User: The target is a cupin domain-containing protein from Mesoaciditogaceae, possibly just one domain of it: MSEVGSHENVIPEIIDDGKVARGVEKRVLIGPKNDAPNYIMRHFRIFSGGFTPDHSHPWEHEVYILKGSGTLKTSEGKKAFKAGDYVFVKPDEKHQFINDSKEALEFICVIPKYGQ

The starting binder is a nanobody, numbered sequentially along its chain: QVQLQESGGGLVQAGGSLTLSCAVSGLTSSINIMGWFRQAPGKEREFVAAIYVSVDATYYTDSVKGRFTISRDNAKNTVFLQMNSLKPEDTAVYYCAAQRPSGFPVFDYPEQYNYWGQGTQVTVSS

Backbone model:
């Protein structure tokens, strides 16, 4: 059966230890709970000054920026992004999403099912 | 609950090899990353190697790259660390560790690992 829902009704996982990640709300919109067979779609909200881990993993990220702006940090440097931009992170690429702006950053991130 | 037990440590001369084993028991289906860490006397525990179990992708600290290999035997629920070309600076207690899926996967930060073995001593003489 098809589903239509609002991200506002999905309870976020709060990730805010201040060392690995700061000011992150992660919402799994589509994934295991929906019996999704291939992909996991997540909504992220990153508050001003917040960041995701600076890490590597064997799967890619496919990202669309919904709101705000920020910086993608990789081993090759930093790349700014803003609402309307897409971001592709390759498998094994070390990366970090940083909200170095004064407003909340929101984006959709799609990963393979095995990339939890 | 997951339990980890290392074996295979010992005394070896520089340039030699050892294979460490980590027996994994309990609720193993909830593990996404297996890792090896080591701790030399007076030092903090440091990352050595990790494997993402879903695709067997492997990662190593720079000082062991090309010398150490992490691998798994799924049939036996065993994780291995093959250590070649050993150096005196590899002397340490080696720990096997496991991480459950949560938040973000981070393979090289020991505080992200939920389960730890008791450790096995590796001593490399010059």
């Amino acid at each position: 059966m098809s589903e239509v829902g609002s991200h506002e009704n999905v309870i976020p996982e709060i990730i805010d230890d201040g060392k690995v990640a700061r000011g992150v709300e992660k919402r799994v919109l589509i994934g295991p709970k929906n019996d999704a067979p291939n992909y996991i779609m997540r909504h992220f909200r990153i508050f001003s000054g917040g960041f995701t881990p600076d890490h590597s993993h064997p799967w890619e990220h496919e990202v669309y920026i919904l709101k705000g702006s920020g910086t993608l940090k990789t081993s090759e440097g930093k790349k700014a992004f803003k609402a309307g931009d897409y971001v592709f992170v390759k498998p094994d690429e070390k990366h970090q999403f940083i909200n170095d702006s004064k407003e909340a950053l929101e984006f959709i991130c799609v990963i393979p099912k095995y990339g939890q | 609950q997951v339990q980890l037990q290392e074996s295979g440590g010992g005394l070896v001369q520089a340039g030699g090899s050892l294979t460490l084993s980590c027996a994994v028991s309990g609720l193993t289906s909830s593990i996404n990353i297996m890792g090896w860490f080591r701790q030399a006397p007076g030092k903090e525990r440091e990352f050595v190697a990790a494997i993402y179990v879903s695709v067997d992708a492997t990662y190593y600290t720079d000082s062991v790259k090309g010398r150490f290999t992490i691998s798994r035997d799924n049939a036996k629920n065993t994780v291995f660390l093959q250590m070649n070309s050993l150096k005196p600076e590899d002397t340490a207690v080696y720990y096997c560790a496991a991480q459950r899926p949560s938040g973000f996967p981070v393979f090289d930060y020991p505080e992200q690992y939920n389960y730890w073995g008791q450790g096995t001593q590796v001593t490399v003489s010059s």

Expert: All structures and binding effects discussed here come from computation, not from measurement.

User: The first trial is Phe104→Glu/Phe107→Trp in the binder's CDR3. Is the effect on affinity positive, negative, or null?

Expert: Negative, by prediction, and the variant has no reliable binding pose. In the starting binder, Phe104 nestles among the target's Ile15, Ala21, Val24, Phe44, Thr52, Pro53 and His55, while Phe107 rests against the target's Ser56. A carboxylate probably suits the largely nonpolar pocket around Phe104 poorly, though the two substitutions cannot be separated. The starting design remains the template.

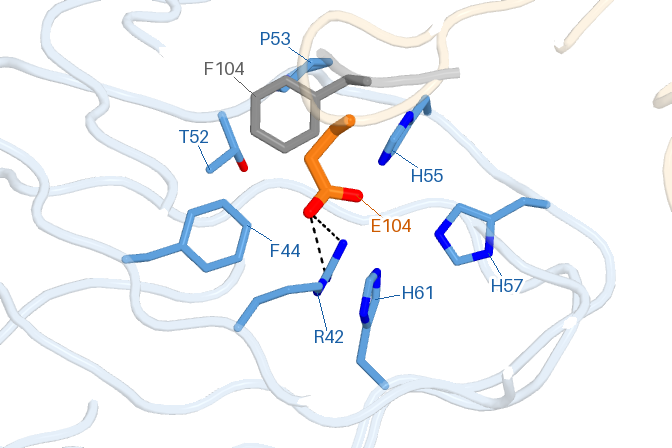
Phe104→Glu near the target's Phe44, Pro53 and His55, with the old side chain gray, the new one orange and target residues blue. Only one of the repeated predictions is pictured each time, with dashes for its possible hydrogen bonds; the description keeps to bonds found in a majority of the models.

User: Compare the Phe104→Leu/Tyr109→Asp variant with the template: which binds more tightly?

Expert: The template is predicted to, by a wide margin, and the variant finds no convincing pose. Leucine is hydrophobic but lacks phenylalanine's broad, flat face, so it may fill the pocket less well. Aspartate also removes the CDR3 ring that lies against the target's Lys19 and Val20. Either loss could contribute.

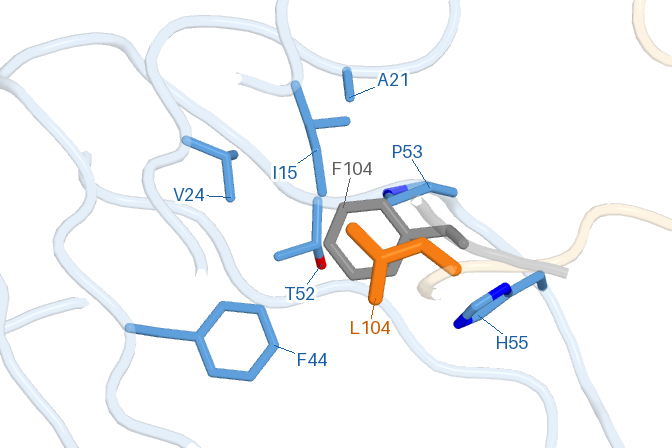
Phe104→Leu among the target's Ile15, Val24, Phe44 and Pro53.

User: Briefly: Phe104→Gln and binding?

Expert: It impairs predicted binding severely. This substitution stands alone, so changing Phe104 is enough to leave the complex without a dependable pose. Glutamine's amide needs hydrogen-bond partners, and it likely cannot replace a ring packed against the target's Ile15, Val24 and Phe44.

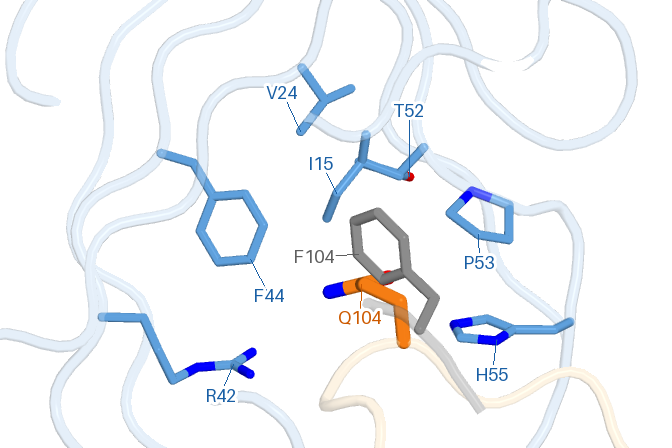
Phe104→Gln with the target's Ile15, Val24, Arg42 and Phe44.

User: Statement: Phe104→His/Phe107→Ser would impair recognition of the target. True?

Expert: True, predicted recognition is greatly impaired, and no trustworthy pose emerges. Histidine keeps an aromatic ring at 104, but a smaller, more polar one that may match the pocket badly. Serine simultaneously removes the ring beside the target's Ser56, so the blame cannot be divided.

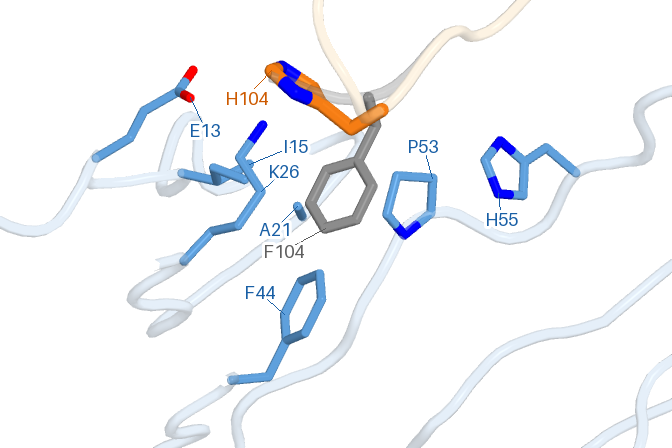
Phe104→His with the target's Ile15, Ala21, Phe44 and His55.

User: Does Tyr109→Asp alone make this a better or a worse binder?

Expert: A worse binder, according to the prediction. Tyr109 lies against the target's Lys19 and Val20, whereas aspartate hardly reaches either. An acid near a lysine may look attractive, but no salt bridge appears, and the lost packing probably explains the cost. The pose survives, which suggests that Phe104→Leu added to the larger loss when the two were paired.

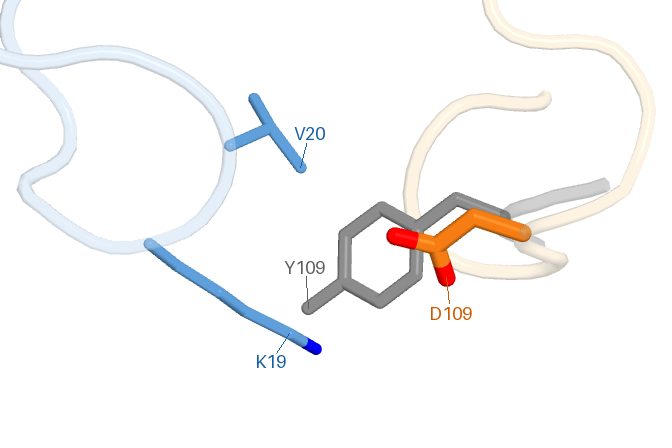
Tyr109→Asp beside the target's Lys19 and Val20.

User: Is the effect of Pro105→Gln/Gln112→Leu, both in CDR3, positive, negative, or null?

Expert: Null, as far as the prediction can tell. Pro105 packs against the target's His55 and Trp59, and its backbone hydrogen-bonds to His55. Glutamine keeps that bond and the Trp59 contact, and adds hydrogen bonds to the backbone of the target's Gly115 and Gln116. However, neither it nor the binder's Phe104 now packs against His55, and Leu112 only grazes the target's Val20, where Gln112 rested. Gains and losses may cancel, and the template is unchanged.

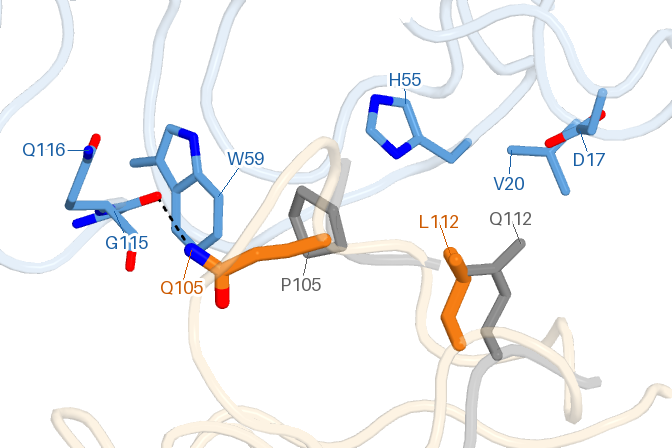
Pro105→Gln/Gln112→Leu with the target's Val20, His55, Trp59, Gly115 and Gln116.

User: Which binds more tightly, the template or a variant with Asn32→Leu/Ser54→Ala?

Expert: Neither; they look equivalent in the prediction. In CDR1, Asn32 only brushes the target's Gln116, while leucine settles against the target's Trp59. In CDR2, alanine packs against the target's Tyr114 as serine did. The binder's Pro101 also gains contact with Gln116. The contacts do not explain why this extra packing brings no advantage, and the pair is not carried forward.

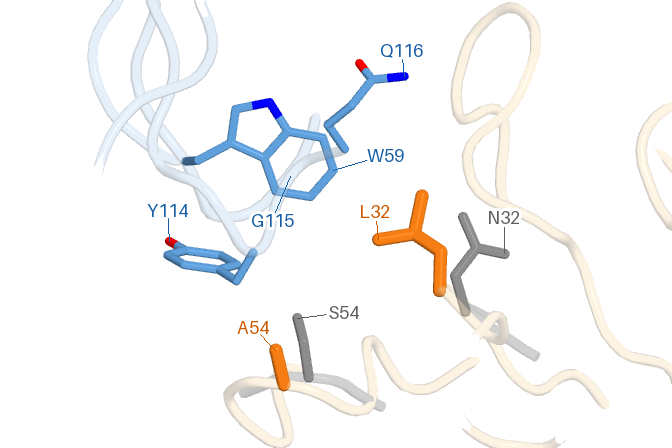
Asn32→Leu/Ser54→Ala with the target's Trp59, Tyr114 and Gln116.

User: Briefly: Phe104→Ala and binding?

Expert: It sharply impairs modelled binding, leaving no credible pose. Alanine adds neither charge nor polarity; it simply removes the ring. That suggests the pocket must be filled, and that being nonpolar is not enough.

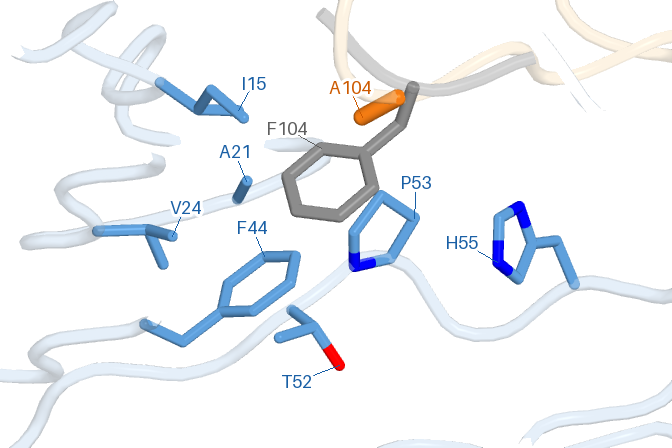
Phe104→Ala among the target's Ile15, Ala21, Val24 and Phe44.

User: Statement: Pro105→Ser/Phe107→Tyr would impair recognition. True?

Expert: Not true; predicted recognition stays about steady. Serine keeps the contact with the target's Trp59 and hydrogen-bonds to the backbone of its Gln116, but gives up proline's bond and packing with His55. The binder's Phe104 also loses its His55 contact, and Tyr107 scarcely meets the target's Ser56. The new bond may offset these losses, but the template keeps both original residues.

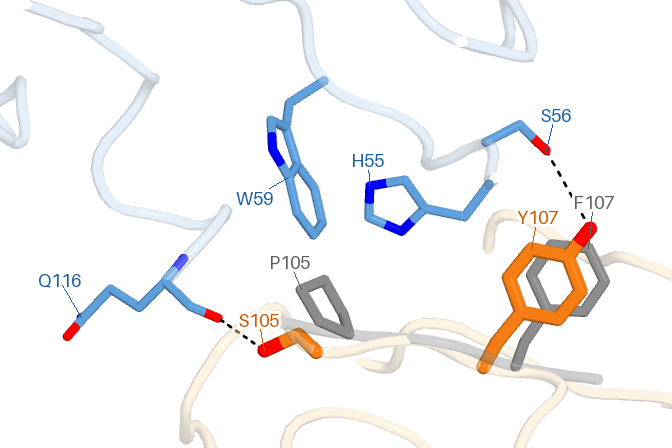
Pro105→Ser/Phe107→Tyr with the target's His55, Ser56, Trp59 and Gln116.

User: Does Phe104→Arg/Phe107→His give a better or a worse binder?

Expert: A much worse one is predicted, with no well-defined pose. Arginine is large, but it would bring a positive charge into the mostly nonpolar pocket that Phe104 fills. That fits the other results at 104, although histidine's own effect beside the target's Ser56 is unknown.

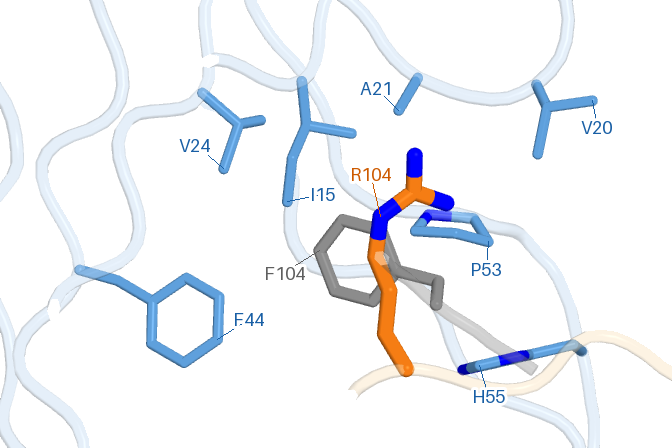
Phe104→Arg with the target's Ile15, Val24, Phe44 and Pro53.

User: Is the effect of Tyr52→Trp/Phe107→Asn on affinity positive, negative, or null?

Expert: Strongly negative in the prediction, and the variant cannot be placed reliably on the target. The binder's Tyr52, in CDR2, packs against the target's His57, Pro58 and Trp59 and hydrogen-bonds to the backbone of its Ser56. Tryptophan may be too bulky for that spot, while asparagine removes the other ring beside Ser56. Neither substitution is isolated here.

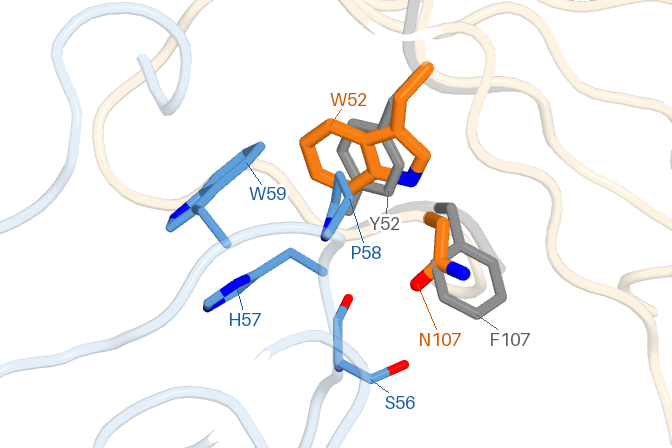
Tyr52→Trp/Phe107→Asn with the target's Ser56, His57, Pro58 and Trp59.

User: Compare the Tyr52→Phe variant with the template: which binds more tightly?

Expert: The Tyr52→Phe variant is predicted to. Removing the hydroxyl sacrifices the hydrogen bond to the target's Ser56 backbone, but the ring still packs against His57, Pro58 and Trp59. The contacts alone do not explain the gain; perhaps the bond did not repay the cost of taking a hydroxyl out of water. This variant becomes the template.

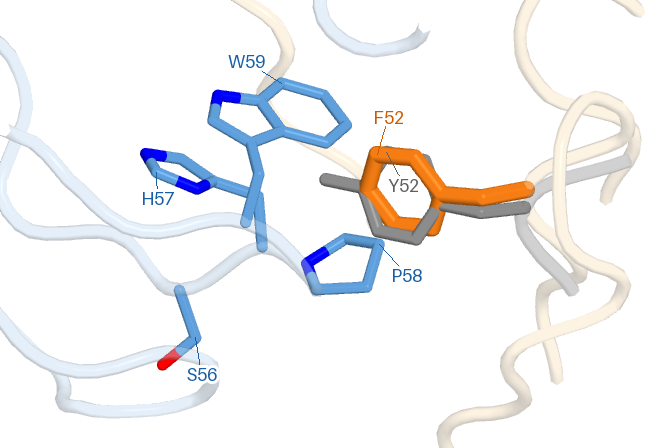
Tyr52→Phe beside the target's Ser56, His57, Pro58 and Trp59.

User: Briefly: Asn32→Leu/Phe107→Arg and binding?

Expert: The pair improves predicted binding. Where Phe107 only leaned on the target's Ser56, arginine hydrogen-bonds to both its backbone and its side chain. Leu32 again trades a faint touch on the target's Gln116 for packing against Trp59. Elsewhere in the binder, Pro101 meets the target's Gln116, Pro105 gains its His57, and Tyr59 shifts its packing from His57 to the target's Asp92.

Arginine's hydrogen bonds are a plausible source of the gain, since Leu32 brought none when paired with Ala54. Neither substitution is tested alone, however, and both enter the template.

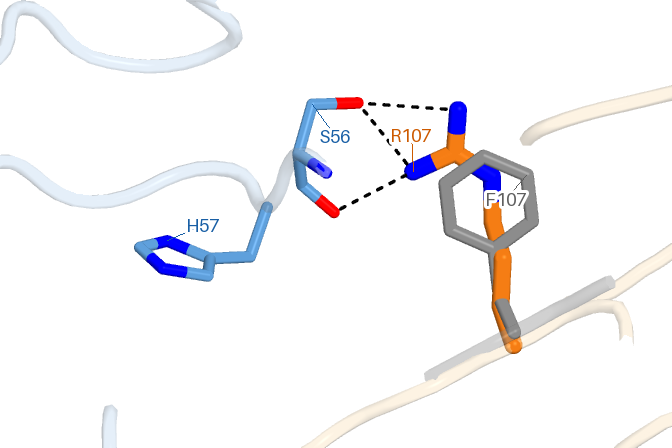
Phe107→Arg beside the target's Ser56 and His57.

User: Statement: Phe52→Arg would impair recognition. True?

Expert: True, and the predicted loss is large, with no reliable pose remaining. Phe52 lays a compact ring against the target's His57, Pro58 and Trp59. A long, flexible, charged side chain probably cannot reproduce that fit, so the template keeps phenylalanine.

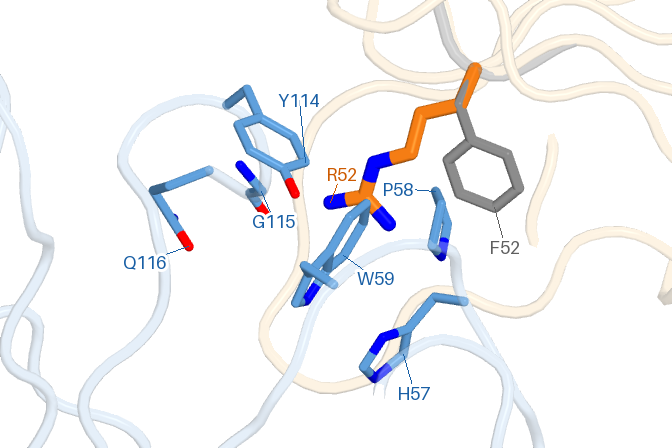
Phe52→Arg, laid onto the earlier design's pose, with the target's His57, Pro58, Trp59 and Tyr114.

User: Does Ser54→Asn make the binder better or worse?

Expert: Neither; its predicted binding stays comparable. In the current template, Ser54 packs against the target's Tyr114 and hydrogen-bonds to its backbone. Asparagine does both too, so it apparently offers nothing extra, and serine stays.

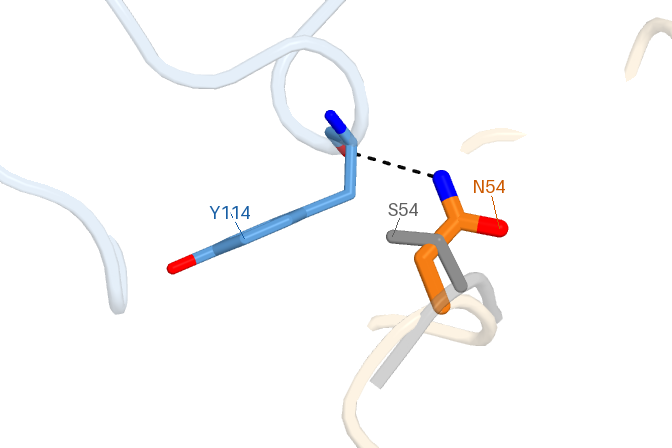
Ser54→Asn beside the target's Tyr114.

User: Is the effect of Ala57→Ile, in CDR2, positive, negative, or null?

Expert: Negative, by prediction. The binder's Ala57 sits against the target's Pro58, and isoleucine touches that same residue without gaining another partner. The contacts give no clear reason for the loss, though a larger, branched side chain might crowd the site or strain the loop. Alanine stays.

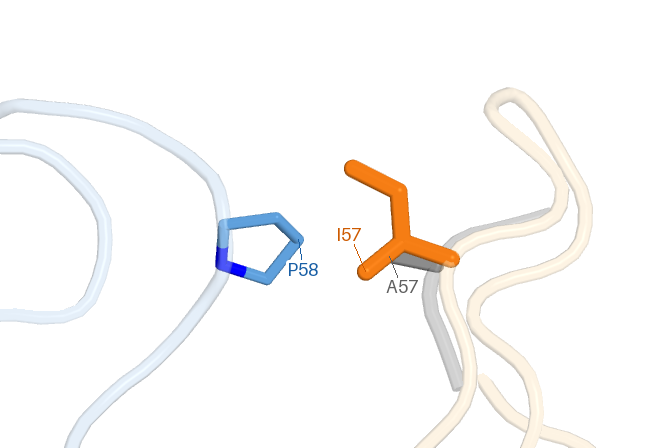
Ala57→Ile beside the target's Pro58.

User: Which design comes out best overall?

Expert: The one carrying Asn32→Leu/Tyr52→Phe/Phe107→Arg. It is predicted to bind far better than the starting nanobody, with moderate confidence in the modelled interface.

Its sequence is: QVQLQESGGGLVQAGGSLTLSCAVSGLTSSILIMGWFRQAPGKEREFVAAIFVSVDATYYTDSVKGRFTISRDNAKNTVFLQMNSLKPEDTAVYYCAAQRPSGFPVRDYPEQYNYWGQGTQVTVSS

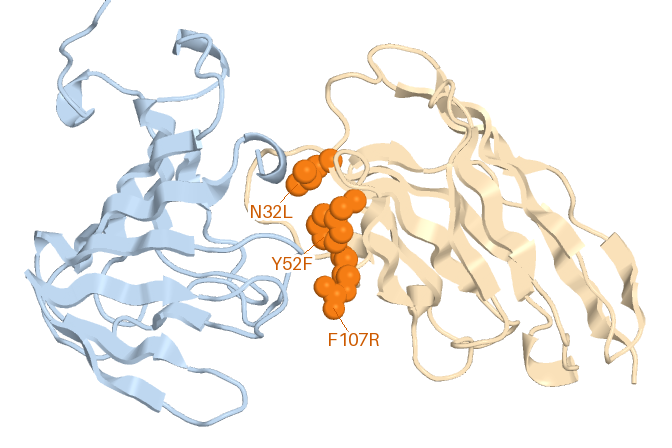
The whole final complex, with the target pale blue, the binder pale orange and the side chains that differ from the start as orange spheres.

User: What does this target want from a binder?

Expert: Above all, the predictions favor phenylalanine at binder position 104, filling the pocket lined by the target's Ile15, Ala21, Val24, Phe44, Thr52, Pro53 and His55. Every variant replacing it loses a reliable pose. Next to it, the backbone of the binder's Gly103 hydrogen-bonds to the target's Glu13 and Lys26.

They also favor a second phenylalanine at binder position 52, against the target's His57, Pro58 and Trp59, and the combination of Leu32 on that Trp59 with Arg107 bonding to the target's Ser56. Binder position 109 does better with tyrosine than aspartate against the target's Lys19 and Val20. In the final model, that lysine also forms a salt bridge with the binder's Glu111, and the binder's Tyr59 bonds to the target's Asp92, though neither binder residue is varied.

Binder positions 54 and 105 look more forgiving: 54 accepts the small side chains tried, and 105 accepts glutamine or serine within paired substitutions. The predictions argue against smaller, polar or charged residues at 104, arginine at 52, aspartate at 109, and enlarging Ala57 to isoleucine.